# Side-chain swaps in a minibinder against MraZ

The target is MraZ, a bacterial transcriptional regulator, here from the Bacteroidota/Chlorobiota group.

Target sequence: MPFRRATRGACTVMAFKGQAEYSVDSKGRVAIPAKMRKSLSPAANETFTITRGFEDCIFLYPMDEWADIEEEIDELSMYDREVRNFVRLIMRWASEVSLDGQGRISIPNPLIDFAGLDDSALILGAFDHIEIWDPAQFDGYLNEQPDDYETLAESVMR

The binder is a 64-residue miniprotein with two helices.

Starting sequence: QEEEEEESLRRLLEKLFEVIFNRARRMRESGGMSRREERKFRRRARFRFAWLAHLLREAIKEKQ

Structure prediction before any mutation:
Amino acid sequence: MPFRRATRGACTVMAFKGQAEYSVDSKGRVAIPAKMRKSLSPAANETFTITRGFEDCIFLYPMDEWADIEEEIDELSMYDREVRNFVRLIMRWASEVSLDGQGRISIPNPLIDFAGLDDSALILGAFDHIEIWDPAQFDGYLNEQPDDYETLAESVMR
Amino acid sequence: QEEEEEESLRRLLEKLFEVIFNRARRMRESGGMSRREERKFRRRARFRFAWLAHLLREAIKEKQ
């Protein structure tokens, strides 16, 4: 029984940590930090779903993590008009990107515009996904969010 | 009109919440998950719910 393989891949280590600031080239390519690339499971096939983030930033989900999100969406009833609209609206912003031979991904222009990226990007590990931010916007975000975690924790009381 | 759209959004968010947290419950009830692993799974589910809900709100605003 392959218990060792399943347990090791699922639960023991946060996948993406740390940060780096890299240039964004004229074709919208940015490097992904080596430590984050080493954290990818083989099941991701060096491929991510790239889409809008929670703030004015970009989320990269490894392909295997995105599959979990798709399964949750699949449990919604597609006979419900609101569910169909949800799926259409969410999926129109998502696309696939793969690491190239230099460890970079190409950010689609609509996401560059959404995140306000110019010639550099801050790459953040966020456990099960990676975030890409304009560095100045990220600094501005941090200075305006004194109680985010505390407020969120209070709203999810049991 | 705007009130109707807000009500539709609320209903959808309730369904999405239900799906995400019922999946977490099923994972716990099937066994093989420690209390620490359950807390991590729930935290990921809460974040995922908030994020997908946010994307839906933004998509609705852009259609208007």
């Amino acid at each position: 029984m392959p218990f060792r393989r399943a347990t090791r891949g699922a639960c023991t280590v946060m996948a993406f940590k740390g940060q780096a600031e890299y240039s964004v080239d004229s074709k919208g390519r940015v490097a992904i930090p080596a430590k984050m690339r080493k954290s990818l499971s083989p099941a991701a096939n060096e491929t991510f779903t790239i889409t809008r983030g929670f703030e004015d930033c970009i989320f990269l989900y490894p392909m295997d993590e995105w599959a979990d999100i798709e399964e949750e969406i699949d449990e919604l009833s597609m006979y419900d008009r609101e569910v169909r609209n949800f799926v259409r609206l969410i999926m129109r912003w998502a696309s696939e990107v793969s690491l190239d031979g230099q460890g970079r991904i190409s950010i689609p222009n609509p996401l560059i515009d959404f995140a306000g990226l110019d010639d550099s990007a801050l790459i953040l590990g966020a456990f099960d996904h990676i975030e890409i931010w304009d560095p100045a916007q990220f600094d501005g975000y941090l200075n305006e969010q004194p109680d985010d975690y505390e407020t969120l924790a209070e709203s999810v009381m049991r | 009109q705007e009130e109707e759209e807000e009500e539709s959004l609320r209903r959808l968010l309730e369904k999405l919440f239900e799906v995400i947290f019922n999946r977490a419950r099923r994972m716990r009830e099937s066994g093989g998950m420690s209390r620490r692993e359950e807390r991590k799974f729930r935290r990921r589910a809460r974040f995922r719910f908030a994020w997908l809900a946010h994307l839906l709100r933004e998509a609705i605003k852009e259609k208007q």

The site on MraZ combines an aromatic patch (F54, F59, Y61, W66), an acidic stretch (E65, D68, E71, E72, E75) and a hydrophobic helical surface (F86, L89, I90). All complexes here are computer models, and the binding outcomes are predicted from them rather than measured. Each variant is made from, and compared with, the reference: the best design so far, initially the starting sequence.

## S8P and R23S

Swapping in S8P and R23S leaves predicted binding about the same. On the binder's first helix, proline still touches target E82 but loses serine's hydrogen bond. S23 stays against target E72 while giving up arginine's salt bridges to D68, E71 and E72, which suggests they are dispensable. Neither swap is kept.

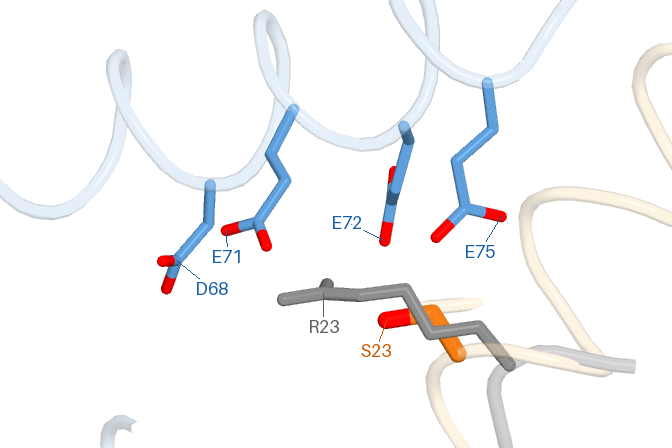
R23S beside target D68, E71, E72 and E75, with the old side chain gray, the new one orange and target residues blue. The close-ups each come from a single predicted structure, whose polar contacts are dashed; some don't hold up in repeat predictions, and the text doesn't count them.

## R48H

With R48H, predicted binding is essentially unchanged. On the second helix, arginine forms salt bridges with target E72 and D128. Histidine instead hydrogen-bonds to E72, preserving contact with target I69. The binder shifts, bringing its F17 and F49 against target M157 and V156, perhaps compensating. The reference stays.

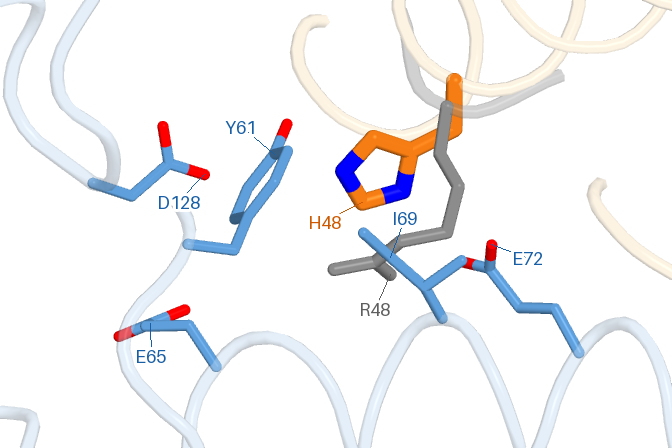
R48H among target E65, I69, E72 and D128.

## L12Y, R48Y and I60V

Together, L12Y, R48Y and I60V weaken predicted binding and are dropped. In the reference, L12 nestles against target E82, V83 and F86, R48 pairs with acidic residues, and I60 grazes target L89. Tyrosine may be too bulky, but the variant cannot be placed reliably, leaving the cause open.

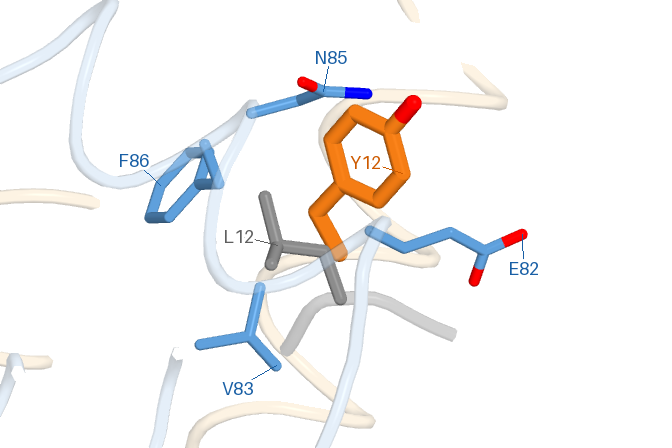
L12Y near target E82, V83, N85 and F86.

## R44N and R48Q

The pair R44N and R48Q gives weaker predicted binding. Neutral amides replace second-helix arginines that formed salt bridges with target E65, E72 and D128. No dependable model emerges, but removing this much positive charge opposite an acidic surface is a plausible cost. Both arginines stay.

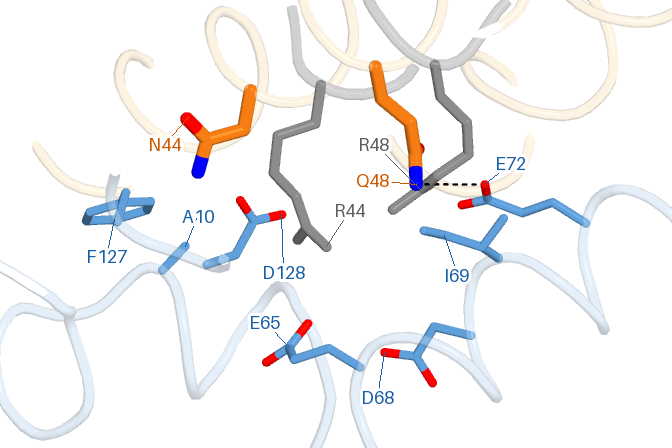
R44N and R48Q with target E65, D68, E72 and D128.

## W51E

W51E makes predicted binding far weaker and is discarded. This second-helix tryptophan lies against target T51, G53, F54, F59, Y61 and W66, and hydrogen-bonds to the backbone of R52. Glutamate's placement is uncertain, but it probably sacrifices that packing while bringing charge to a largely nonpolar patch.

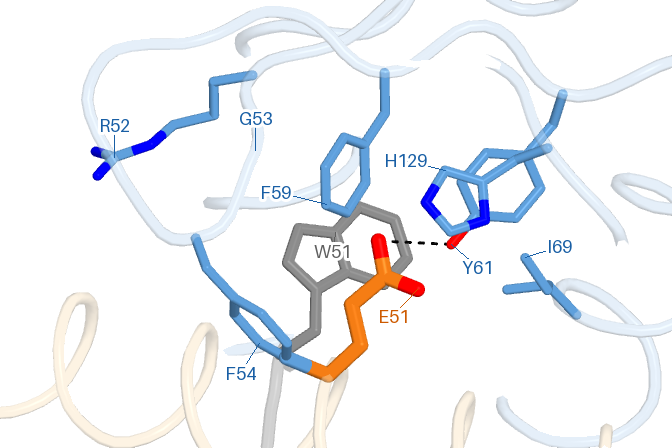
W51E amid target R52, F54, F59 and Y61.

## R23F

After R23F, predicted binding is weaker, so arginine stays. Phenylalanine cannot form salt bridges with target D68, E71 and E72, but neither could the tolerated serine. The likelier problem is a bulky nonpolar ring among carboxylates, although there is no trustworthy structure to confirm it.

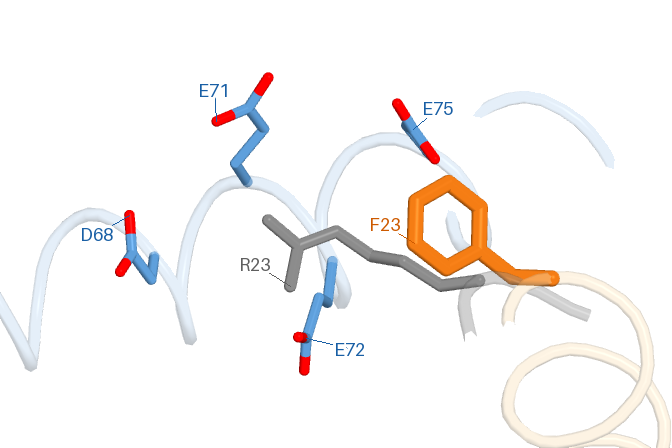
R23F beside target D68, E71, E72 and E75.

## W51T

The W51T swap weakens predicted binding and is set aside. Its bound arrangement is unresolved, but threonine is too small to span the target's aromatic patch as tryptophan does. Since an uncharged replacement also loses ground, the large ring itself seems to matter.

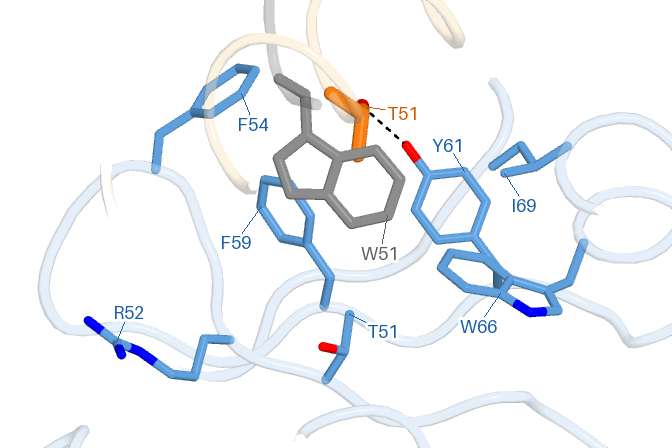
W51T with target F54, F59, Y61 and W66.

## L56A

L56A strengthens predicted binding, and this variant becomes the reference. Both leucine and alanine reach target F86 from the second helix, while binder W51 loses its contact with target G53. These contacts do not explain the gain; possibly the smaller side chain eases crowding.

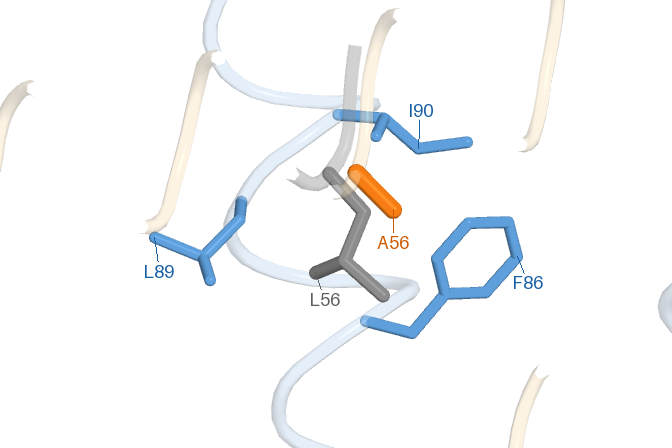
L56A next to target F86, L89 and I90.

## R28I, H54F and K63Q

Combining R28I, H54F and K63Q yields stronger predicted binding, and all are carried forward. The binder's new F54 rests on the target's F54, without histidine's hydrogen bond to that residue's backbone. Binder position 63 moves from target L89 to N85, while position 28 makes no lasting contact either way.

The binder also resettles: its L52 and L55 gain target F86 and L89, respectively, and its L55 and A59 leave target W93. Aromatic packing or the new seating may help, but no swap can be credited alone.

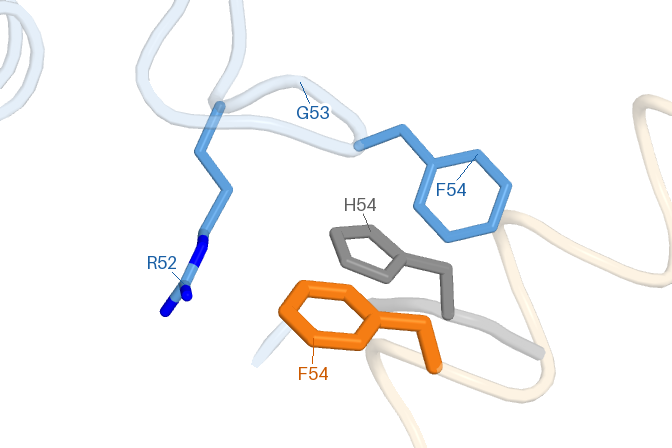
Binder swap H54F beside target R52, G53 and F54.

## L12R, M33V and R39Q

With L12R, M33V and R39Q, predicted binding turns weaker, and the reference stands. R12 retains target E82 and F86 but loses V83. Loop position 33 lets go of target C11, and position 39 has no stable contact before or after. Binder R44, L52 and L55 also lose contacts, although L13 gains target F86. A charged residue at 12 may unsettle the hydrophobic packing.

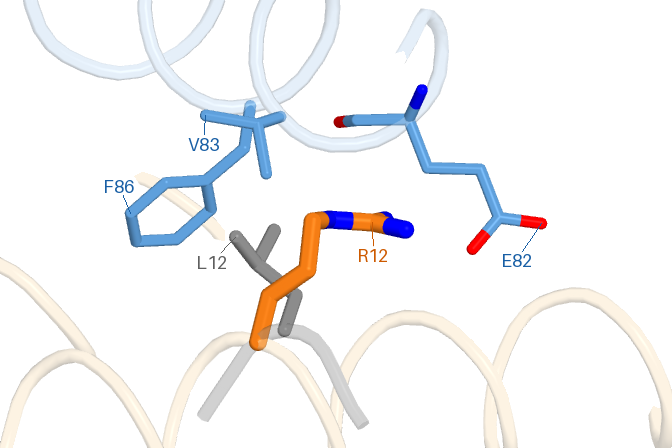
L12R near target E82, V83 and F86.

## V19I and M33V

V19I with M33V produces stronger predicted binding, and both enter the reference. On the first helix, isoleucine meets target E72, E75 and L76 as valine did, and its extra carbon may fill the space better. Binder L12 gains target L76, while R26 loses its salt bridge to target E75. Position 33 again releases target C11, so that contact appears unnecessary.

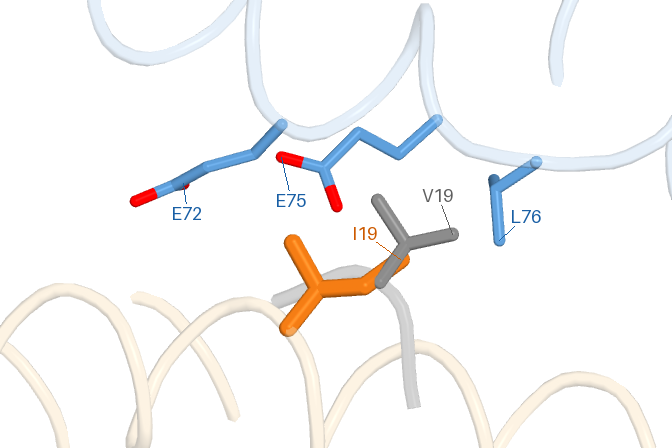
V19I alongside target E72, E75 and L76.

## E37R, K40A and I60F

The second-helix swaps E37R, K40A and I60F make predicted binding stronger and are kept. Their predecessors had at most glancing contacts, whereas R37, A40 and F60 now meet target A10, M14 and E82, respectively. This broader packing may outweigh the lost salt bridge between binder E58 and target R52, and the lost contact between binder E62 and target L89.

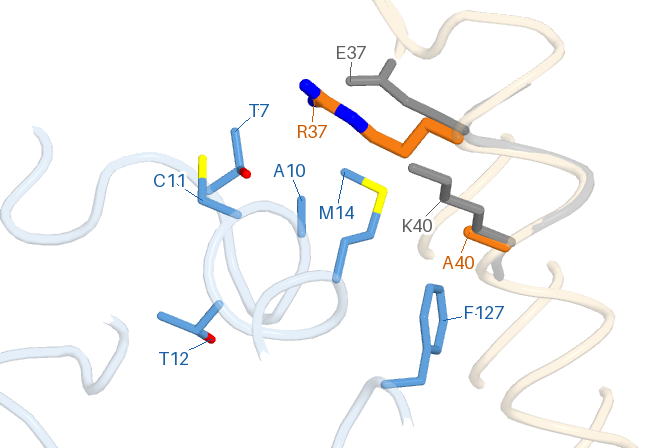
E37R and K40A with target A10, C11, T12 and M14.

## I20T, G31Y and F47R

Introducing I20T, G31Y and F47R weakens predicted binding, so none is retained. Binder F47 sits against target F54, F59, H129 and Y149, whereas arginine merely brushes F127. Position 20 still skims target E72, and Y31 reaches target R8. Binder R37 and A40 lose their new contacts, though W51 and L55 gain others. Lost aromatic packing is the likeliest cause.

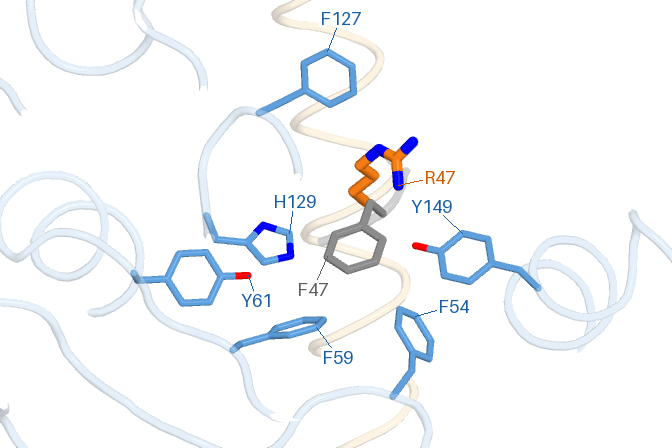
F47R among target F54, F59, F127, H129 and Y149.

## G31Y

On its own, G31Y makes little difference to predicted binding and is not adopted. Neither glycine nor tyrosine at this loop position engages the target consistently here. This points to F47R or I20T as the source of the preceding loss.

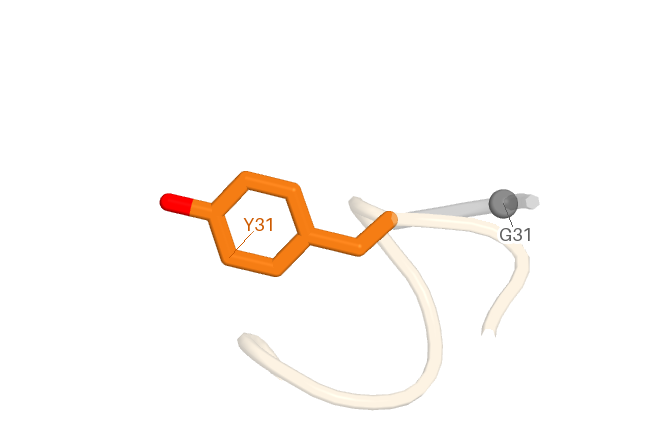
G31Y, with the old binder overlaid on the new pose and no target residue near enough to draw.

## S8K, I20T and L55M

S8K, I20T and L55M together give weaker predicted binding and are dropped. K8 adds a salt bridge to target E82, T20 hydrogen-bonds to target E72, and M55 trades target F86 for I90. Meanwhile, binder L12 loses target E82 and V83, and R37 loses target A10. The added polar contacts apparently fail to offset the lost packing.

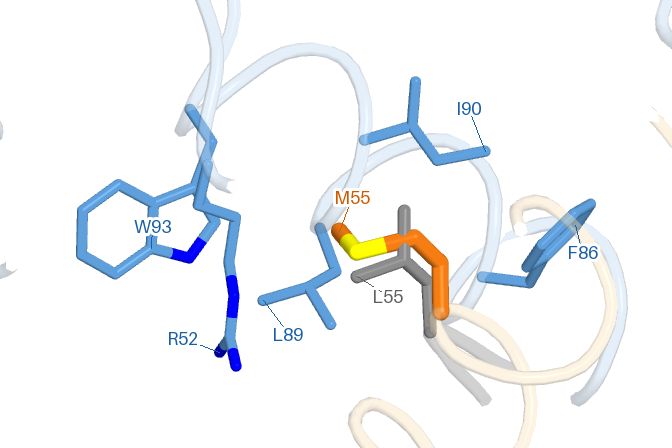
L55M with target R52, F86, L89 and I90.

## N22R, R46A and L55M

With N22R, R46A and L55M, predicted binding holds roughly level, and the reference is unchanged. R22 gains a salt bridge to target E75, while position 46 exchanges its bridge to target E150 for contact with A153. M55 keeps leucine's partners and adds target I90, but binder A40 loses target M14. Gains and losses may cancel.

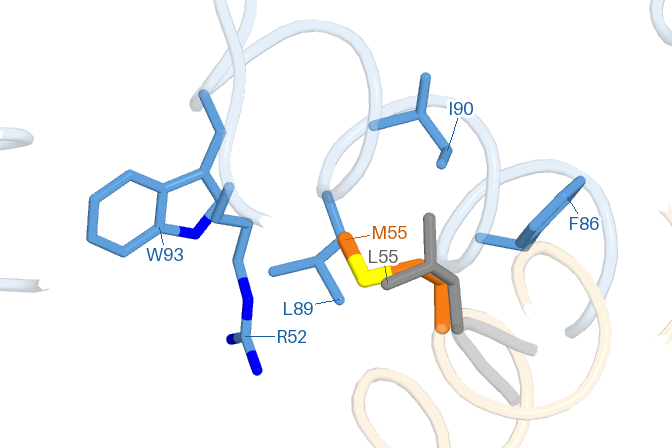
L55M beside target R52, F86, L89, I90 and W93.

## The final design and what MraZ favors

The best design carries V19I, R28I, M33V, E37R, K40A, H54F, L56A, I60F and K63Q. Its predicted binding is far stronger than the starting design's, and its interface is modeled with confidence.

Final sequence: QEEEEEESLRRLLEKLFEIIFNRARRMIESGGVSRRRERAFRRRARFRFAWLAFLAREAFKEQQ

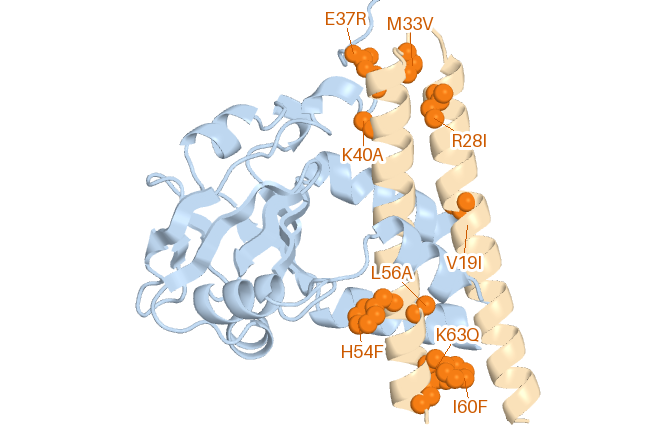
The final complex, with the target pale blue, the binder pale orange and side chains that differ from the start as orange spheres.

The predictions favor aromatic binder residues against the target's aromatic patch: W51 most clearly, supported by F47 and F54. Around target L76 and F86, they favor aliphatic side chains such as binder L12, I19 and L55, with a small alanine at 56, the only gain traced to a single swap. Binder R44 and R48 complement the acidic stretch, though histidine is tolerated at 48, while R37, A40 and F60 extend the packing.

The models argue against glutamate or threonine at binder position 51 and phenylalanine at 23. Combined swaps also caution against tyrosine or arginine at 12, threonine at 20, arginine at 47, and neutralizing 44 and 48 together. Overall, they favor preserving close packing over adding salt bridges at its expense.